Scientist: A lone tryptophan sits on a helix at this site, beside a stretch of beta sheet. The target is holo-[acyl-carrier-protein] synthase from Thermoanaerobacter sp., and its partner is a 65-residue minibinder.

The target sequence is: MELFVGTDIVEVERIKKAFDANSKFLERLFTQKEIEYFNSKRMKLPHIAGFFSAKESISKVLGTGISGFSWKDIEICHDEKGAPAVILKGKAKNIADKKGIRDIKLSISHTKTYAISCAIAIGGEKNDSADLKTDERS

The starting binder is: MDEYMEDLLSRPRYVTIILTVRSDGSVSPFVETSPDSDPEFDELAEQLGRQAADLLREVLRERAQ

The predicted pose of the binder on its target:
Amino acid sequence: MELFVGTDIVEVERIKKAFDANSKFLERLFTQKEIEYFNSKRMKLPHIAGFFSAKESISKVLGTGISGFSWKDIEICHDEKGAPAVILKGKAKNIADKKGIRDIKLSISHTKTYAISCAIAIGGEKNDSADLKTDERS
Amino acid sequence: MDEYMEDLLSRPRYVTIILTVRSDGSVSPFVETSPDSDPEFDELAEQLGRQAADLLREVLRERAQ
């Protein structure tokens, strides 16, 4: 059993600055389904920052950060109970498959000022020590 | 990547979370923030630690089945 952990904290103001500076900000980071979801729910910027933070946390679970795959390879959705869930695509899915990751558990929260997330997954059959360590920045 | 994306990805403050799993299956978070933190950041760091512990409990519970 191998445990993978990713956590993230991001200032909503930094998301706002990036969003204001680039009309394609959402298009660069989010899938069409995510953008349609944002629009249908009239989501405010702190909630969207939560999705950004979730992608950061999941990229840490995969062990690469966002390197080597697209932000859109990680799609945040919701299960039948309304909890956040993850669909991996493309290169991100290939990395997860190599690690034996079948499911990623995800939690997202936000305030007016910050968005936070945590992702945890179990991988492979390897017998590694279970050291859970994360660093979060804002 | 433009200047604003590079700034967004920088991390001037941090939180450390340690999850301790005991032999009885209990999970305890320990949370420490960087020295330049503020009360709101500290409160969110504690919340993040609790969320991480809850997720780990869920993962361990599912594996035990």
């Amino acid at each position: 059993m191998e445990l993978f952990v990713g956590t993230d904290i991001v200032e909503v103001e930094r998301i706002k600055k990036a969003f204001d500076a680039n009309s394609k900000f959402l298009e660069r980071l989010f899938t069409q389904k995510e953008i349609e979801y944002f629009n249908s729910k009239r989501m405010k910027l702190p909630h969207i920052a939560g999705f950004f933070s979730a992608k950061e946390s999941i990229s840490k679970v995969l062990g690469t950060g966002i390197s080597g795959f697209s932000w859109k390879d990680i799609e945040i959705c919701h299960d039948e109970k309304g909890a956040p869930a993850v669909i991996l695509k493309g290169k991100a899915k290939n990395i997860a498959d190599k690690k034996g990751i079948r499911d990623i558990k995800l939690s997202i929260s936000h305030t007016k000022t910050y968005a936070i997330s945590c992702a945890i997954a179990i991988g492979g059959e390897k017998n590694d020590s279970a050291d859970l360590k994360t660093d979060e920045r804002s | 990547m433009d200047e604003y994306m590079e700034d967004l990805l920088s991390r001037p403050r941090y939180v450390t979370i340690i999850l301790t799993v005991r032999s009885d299956g209990s999970v305890s978070p320990f949370v420490e923030t960087s020295p330049d933190s503020d009360p709101e950041f500290d409160e969110l760091a504690e919340q993040l630690g609790r969320q991480a512990a809850d997720l780990l409990r869920e993962v361990l519970r599912e594996r035990a089945q």

Colleague: Every structure and binding outcome here is a prediction, with no measurement behind it. Each step is compared with the parent sequence, meaning the best design so far.

Scientist: Quick sanity check on I18Q: gain, loss, or wash?

Colleague: A predicted wash, so the parent sequence stays. Neither isoleucine nor glutamine at this position in the binder's first strand keeps a lasting contact with the target.

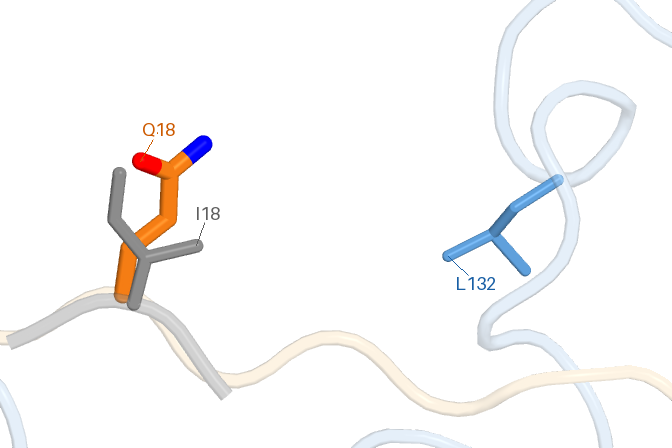
I18Q near target Leu132, with the old side chain gray, the new one orange and the target's residues blue. Dashes in these pictures mark polar contacts in a single prediction; the text follows the consensus of the predictions, so the two can differ.

Scientist: Does E62L weaken the interaction?

Colleague: No, the modelled interaction is essentially unaffected. Glu62, in the binder's second helix, forms a salt bridge with target Lys105, which leucine only grazes. Binder Glu58 loses its bridge to that lysine too. Removing a negative charge near target Asp103 may compensate. Glu62 stays.

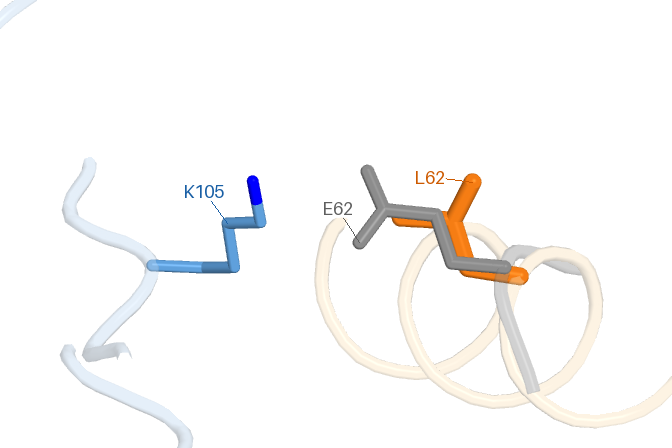
E62L beside target Lys105.

Scientist: Label R13W+V15R as gain, loss, or neutral.

Colleague: A predicted loss. In the parent sequence, the loop residue Arg13 pairs with target Glu11 and hydrogen-bonds to target Tyr114, while Val15 in the first strand brushes target Ile9. The variant cannot be placed reliably, and neither mutation can be blamed alone.

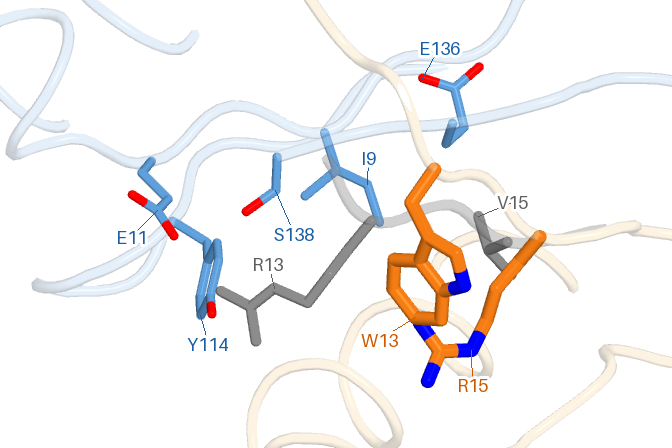
R13W+V15R laid onto the parent sequence's pose, near target Ile9, Glu11 and Tyr114.

Scientist: True or false: L19E changes binding very little.

Colleague: False; predicted binding deteriorates. Binder Leu19 has no persistent target contact and the variant's placement is uncertain, so contacts don't explain it. A charge in this strand might disturb the binder's own fold.

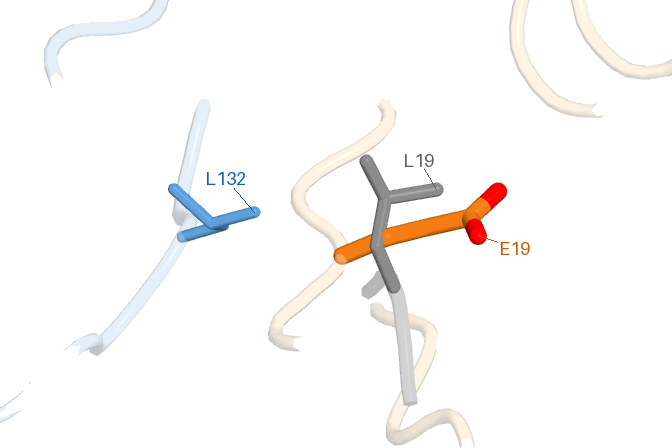
L19E laid onto the parent sequence's pose, near target Leu132.

Scientist: I'm tempted to drop E58S. Would that mean missing a better binder?

Colleague: No, it is expected to bind about the same. Serine gives up the packing and salt bridge between the second helix's Glu58 and target Lys105, suggesting that this pairing contributes little.

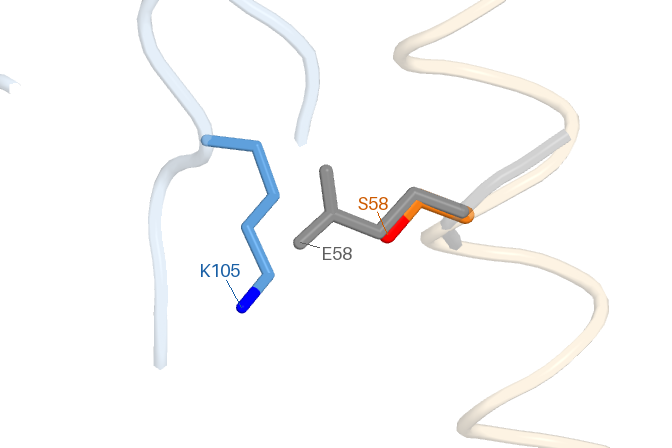
E58S beside target Lys105.

Scientist: If the parent sequence acquires R13G, which way does binding move?

Colleague: Downward, the predictions say, with no dependable bound arrangement. Glycine has no side chain to reach target Glu11 or Tyr114, and it may also make the binder's loop too flexible.

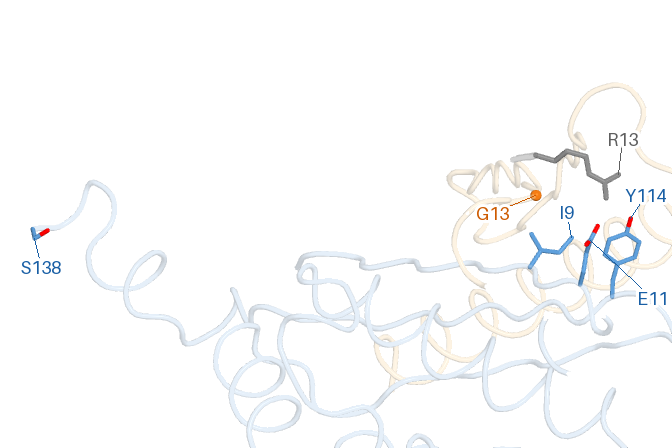
R13G near target Ile9, Glu11 and Tyr114.

Scientist: Quick check on V15Y: gain, loss, or wash?

Colleague: A large predicted gain, and this becomes the parent sequence. Where valine hardly reaches target Ile9, tyrosine lies against target Thr7 and Ile9, hydrogen-bonding to the Thr7 side chain and the backbone of Thr7 and Asp8. Binder Leu9 also picks up target Phe52. Tyrosine probably suits this strand because its ring covers nonpolar surface while its hydroxyl reaches exposed polar groups.

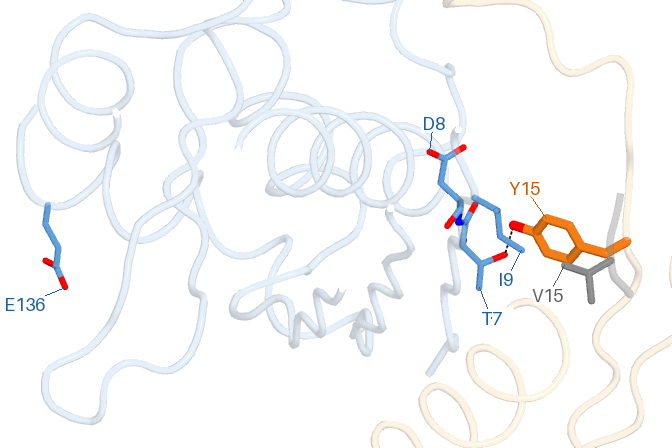
V15Y beside target Thr7, Asp8 and Ile9.

Scientist: Does L55Y weaken the interaction?

Colleague: Yes, the computed interaction weakens sharply. Leu55, in the binder's second helix, nestles among target Lys105, Leu106, Cys118 and Ile120. Tyrosine gains a hydrogen bond to target Ser107 but leaves Lys105 and Leu106. Binder Gln47 and Gln51 also lose their bonds to target Ser109, and binder Leu48 loses target Thr7. The larger ring seems to unseat the helix.

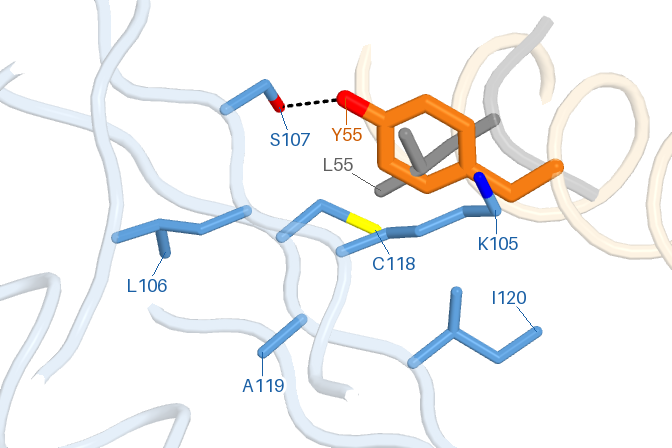
L55Y among target Lys105, Leu106, Ser107, Cys118 and Ile120.

Scientist: How would you label S10K+Y15A: gain, loss, or neutral?

Colleague: A large predicted loss. Lysine in the binder's loop keeps serine's backbone hydrogen bond to target Arg14, but alanine forfeits the tyrosine's hold on target Thr7, Asp8 and Ile9. Binder Asp7 and Leu9 lose target Arg14 and Phe52, while binder Asp2 and Met5 gain target Arg28 and Leu29. Given V15Y, the missing tyrosine is the likelier cause, though this step doesn't separate the mutations.

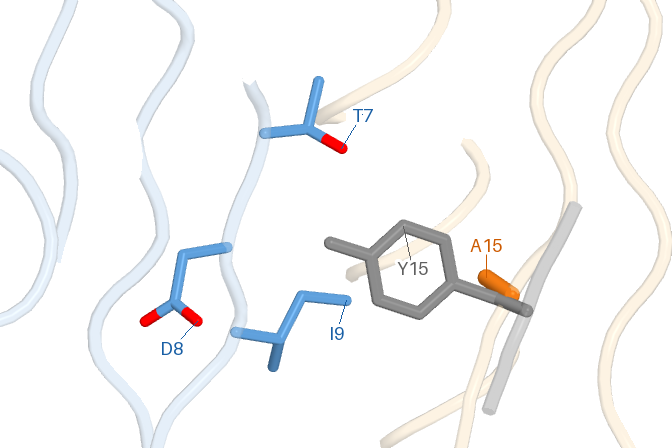
Y15A beside target Thr7, Asp8 and Ile9.

Scientist: True or false: R13K changes binding very little.

Colleague: True, as modelled. Lysine keeps the loop's hydrogen bond to target Tyr114 and loses the salt bridge to target Glu11, which appears dispensable here. Arg13 stays.

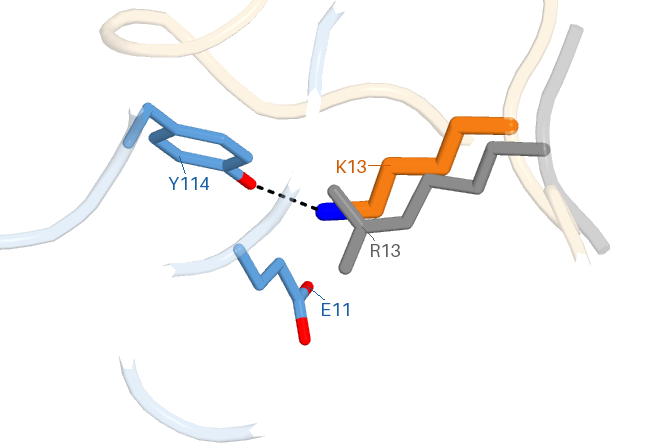
R13K near target Glu11 and Tyr114.

Scientist: Would dropping F41L from the panel mean missing a better binder?

Colleague: No, drop it; predicted binding declines steeply. Phe41, early in the binder's second helix, rests against target Ile9 and Tyr114. With leucine there is no trustworthy placement, so I can only infer that the broad, flat ring fills that space better.

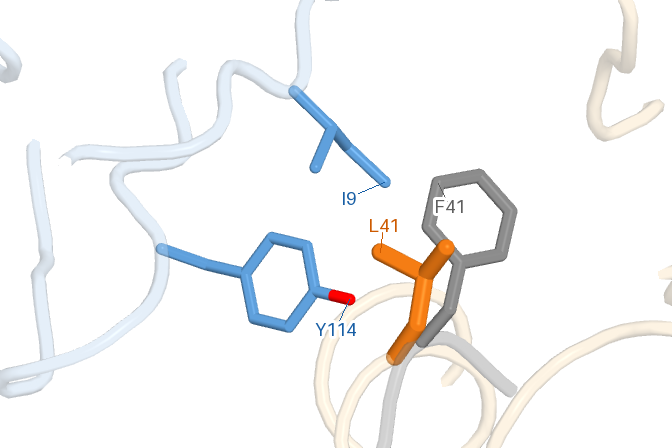
F41L near target Ile9 and Tyr114.

Scientist: Suppose the parent sequence acquires R13L. Where does binding go?

Colleague: Probably nowhere; the prediction stays flat. Leucine loses target Glu11 and Tyr114, while binder Leu55 adds target Ala119. Those polar contacts seem optional, so glycine's earlier cost may reflect loop flexibility, or the lack of binder Tyr15 in that background.

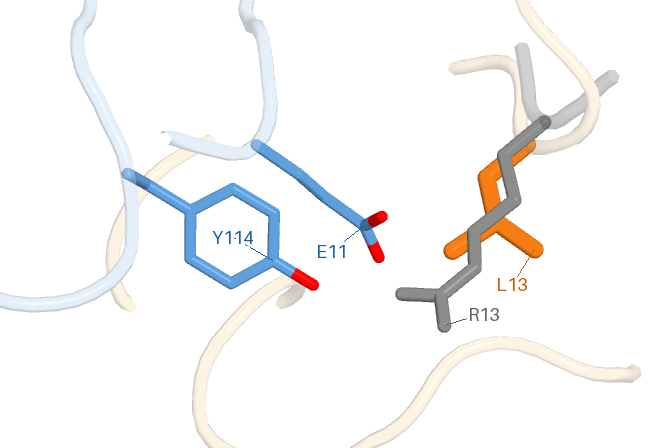
R13L near target Glu11 and Tyr114.

Scientist: Sanity check on Y15A+V59F: gain, loss, or wash?

Colleague: A heavy predicted loss. In the second helix, phenylalanine keeps valine's contacts with target Lys105, Ile120 and Ile122 and adds Ala121. Alanine again lets go of the target strand, and binder Asp7 and Leu9 again lose target Arg14 and Phe52. Both pairs containing Y15A fare badly, which points toward that mutation and leaves V59F's own effect unknown.

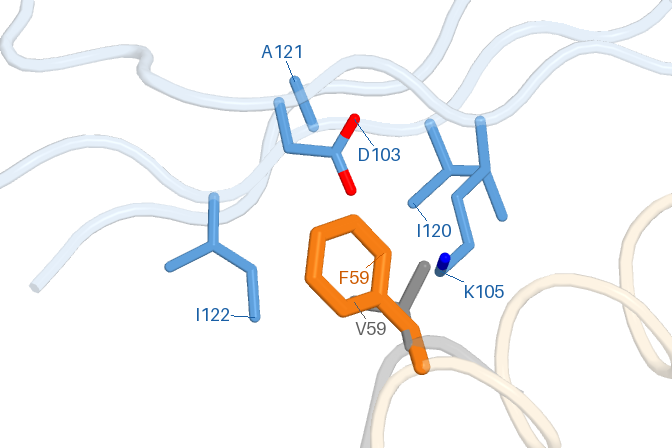
V59F among target Lys105, Ile120, Ala121 and Ile122.

Scientist: Does R11W weaken the interaction?

Colleague: Yes, it is predicted to. The binder's loop residue Arg11 forms salt bridges with target Asp8 and Glu56. Tryptophan instead leans on target Glu11 and Arg14 and makes a backbone hydrogen bond to target Arg137, while binder Met5 gains target Leu29. These apparently cannot replace a positive charge between two acidic side chains.

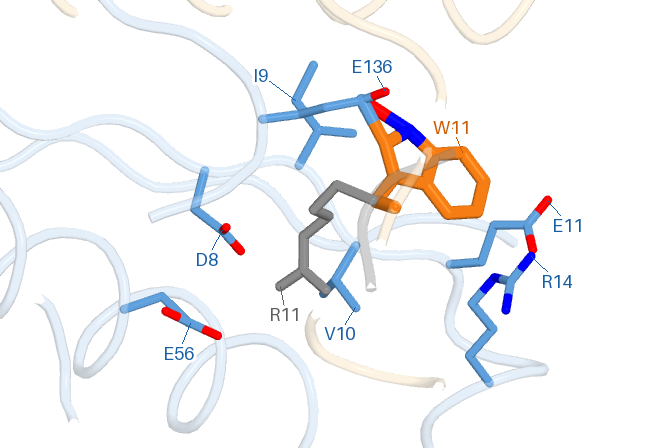
R11W among target Asp8, Glu11, Arg14 and Glu56.

Scientist: Label L44A+R63L as gain, loss, or neutral.

Colleague: A predicted gain, and both second-helix mutations join the parent sequence. Ala44 keeps target Tyr114 but releases target Ile116, which binder Gln51 now touches. Leu63 meets target Met1 and Ile122, as arginine does. Binder Asp2 gains a salt bridge to target Arg28, and binder Tyr15 loses its bond to the backbone of target Thr7. Alanine may let the helix settle, or leucine may better suit its nonpolar neighbours; neither can be credited alone.

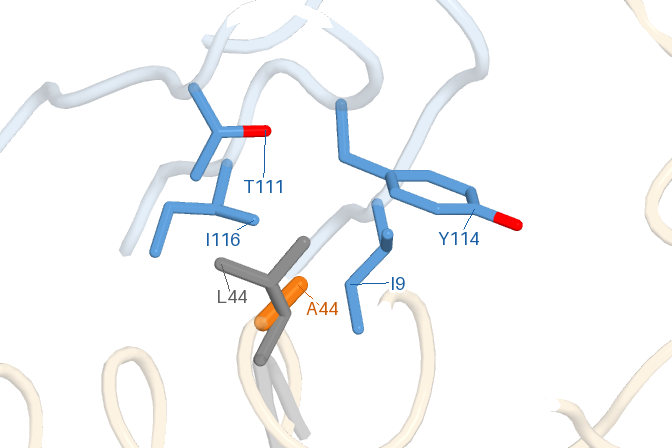
L44A near target Ile9, Tyr114 and Ile116.

Scientist: True or false: on this parent sequence, R13K changes binding very little.

Colleague: True, by prediction. Here the binder's Arg13 only hydrogen-bonds to target Tyr114, and lysine does the same.

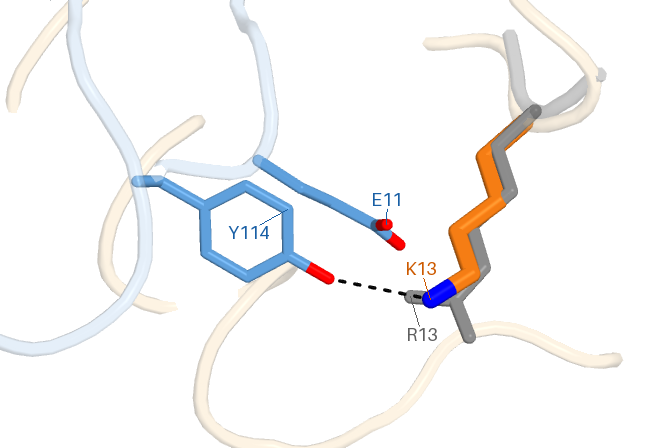
R13K beside target Glu11 and Tyr114.

Scientist: If I leave out E58K, do I miss a better binder?

Colleague: No, computed binding is about the same. Binder Glu58 now only skims target Lys105, and lysine makes no lasting contact. It can probably point into solvent, away from the like charge.

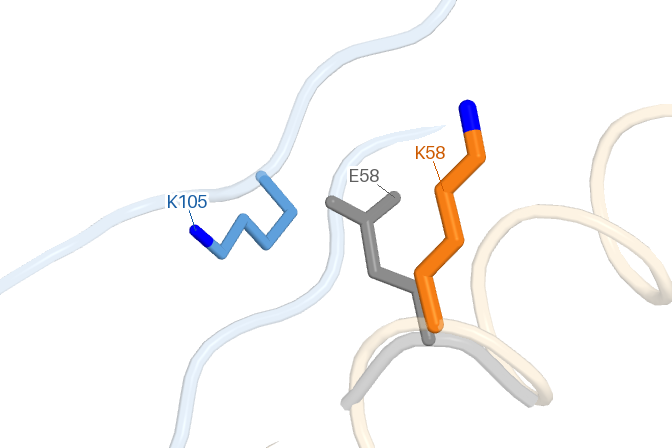
E58K near target Lys105.

Scientist: Imagine the parent sequence with L56K+V59S. Which way does binding move?

Colleague: Far downward, in the predictions. On the binder's second helix, Leu56 covers target Leu3 and Ile120, and Val59 covers target Lys105, Ile120 and Ile122. Their replacements scarcely touch this surface. A charge and a small polar group probably make poor partners for so greasy a patch, though their shares of the loss are unknown.

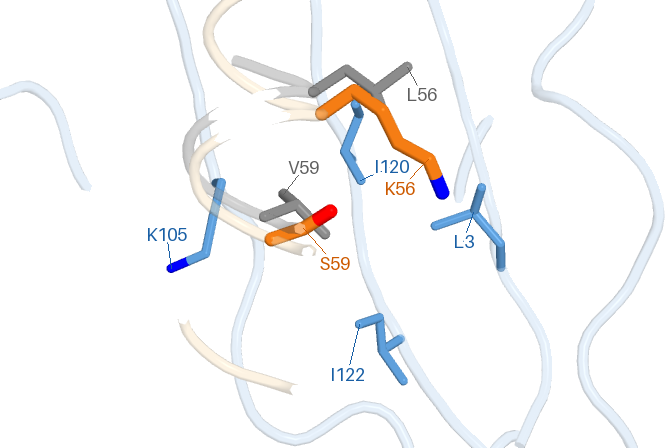
L56K+V59S near target Leu3, Lys105, Ile120 and Ile122.

Scientist: Quick check on E40W: gain, loss, or wash?

Colleague: A predicted gain, and it is carried forward. Glu40, at the start of the binder's second helix, hydrogen-bonds to target Thr113 and touches Tyr114. Tryptophan trades that bond for packing across target Glu11, Thr113 and Tyr114, plausibly burying more surface and removing a negative charge near Glu11. Among other shifts, binder Tyr15 regains its bond to the backbone of target Thr7, while binder Arg11 loses target Ile9 and Val10, and binder Asp2 loses target Arg28.

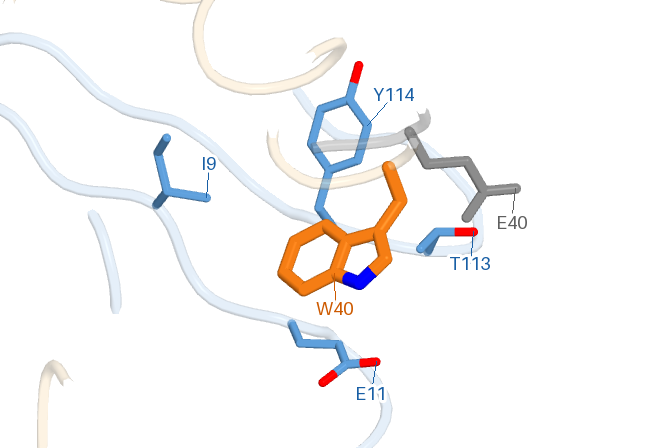
E40W beside target Glu11, Thr113 and Tyr114.

Scientist: Which design comes out best overall?

Colleague: The one carrying V15Y+E40W+L44A+R63L. It is predicted to bind far better than the start, with a confidently modelled interface.

Its sequence is: MDEYMEDLLSRPRYYTIILTVRSDGSVSPFVETSPDSDPWFDEAAEQLGRQAADLLREVLRELAQ

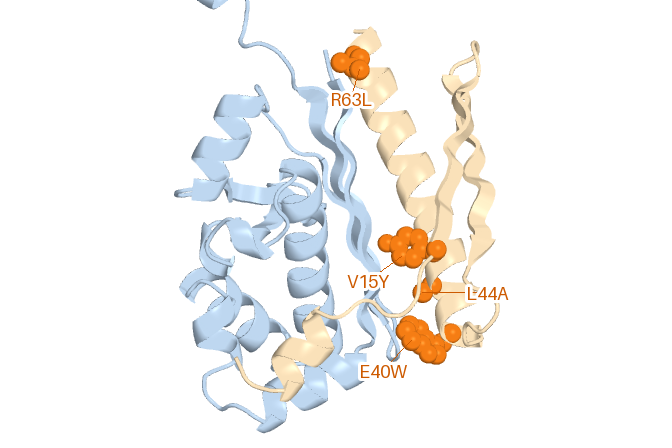
The final complex, with the target pale blue, the binder pale orange and the side chains that differ from the start as orange spheres.

Scientist: So what does this target want from a binder?

Colleague: The predictions favor aromatic side chains around target Ile9 and Tyr114: binder Tyr15, which also hydrogen-bonds to target Thr7 and Asp8, along with binder Trp40 and Phe41. They favor arginine at binder position 11, facing target Asp8 and Glu56.

Along the target's sheet, they favor the binder's aliphatic Leu55, Leu56 and Val59, plus Ala44 and Leu63 as a pair. Binder Met5, Leu8 and Leu9 cover target Phe25, Phe52 and Trp71, though no step varies them. Binder positions 18, 58 and 62 tolerate the mutations tried, and position 13 accepts lysine or leucine, so a salt bridge need not be important just because it is present.

In the binder, the predictions argue against tyrosine at 55, leucine at 41, tryptophan at 11, glycine at 13 and glutamate at 19. They also disfavor R13W+V15R, polar residues at 56 and 59 together, and both combinations that give up Tyr15.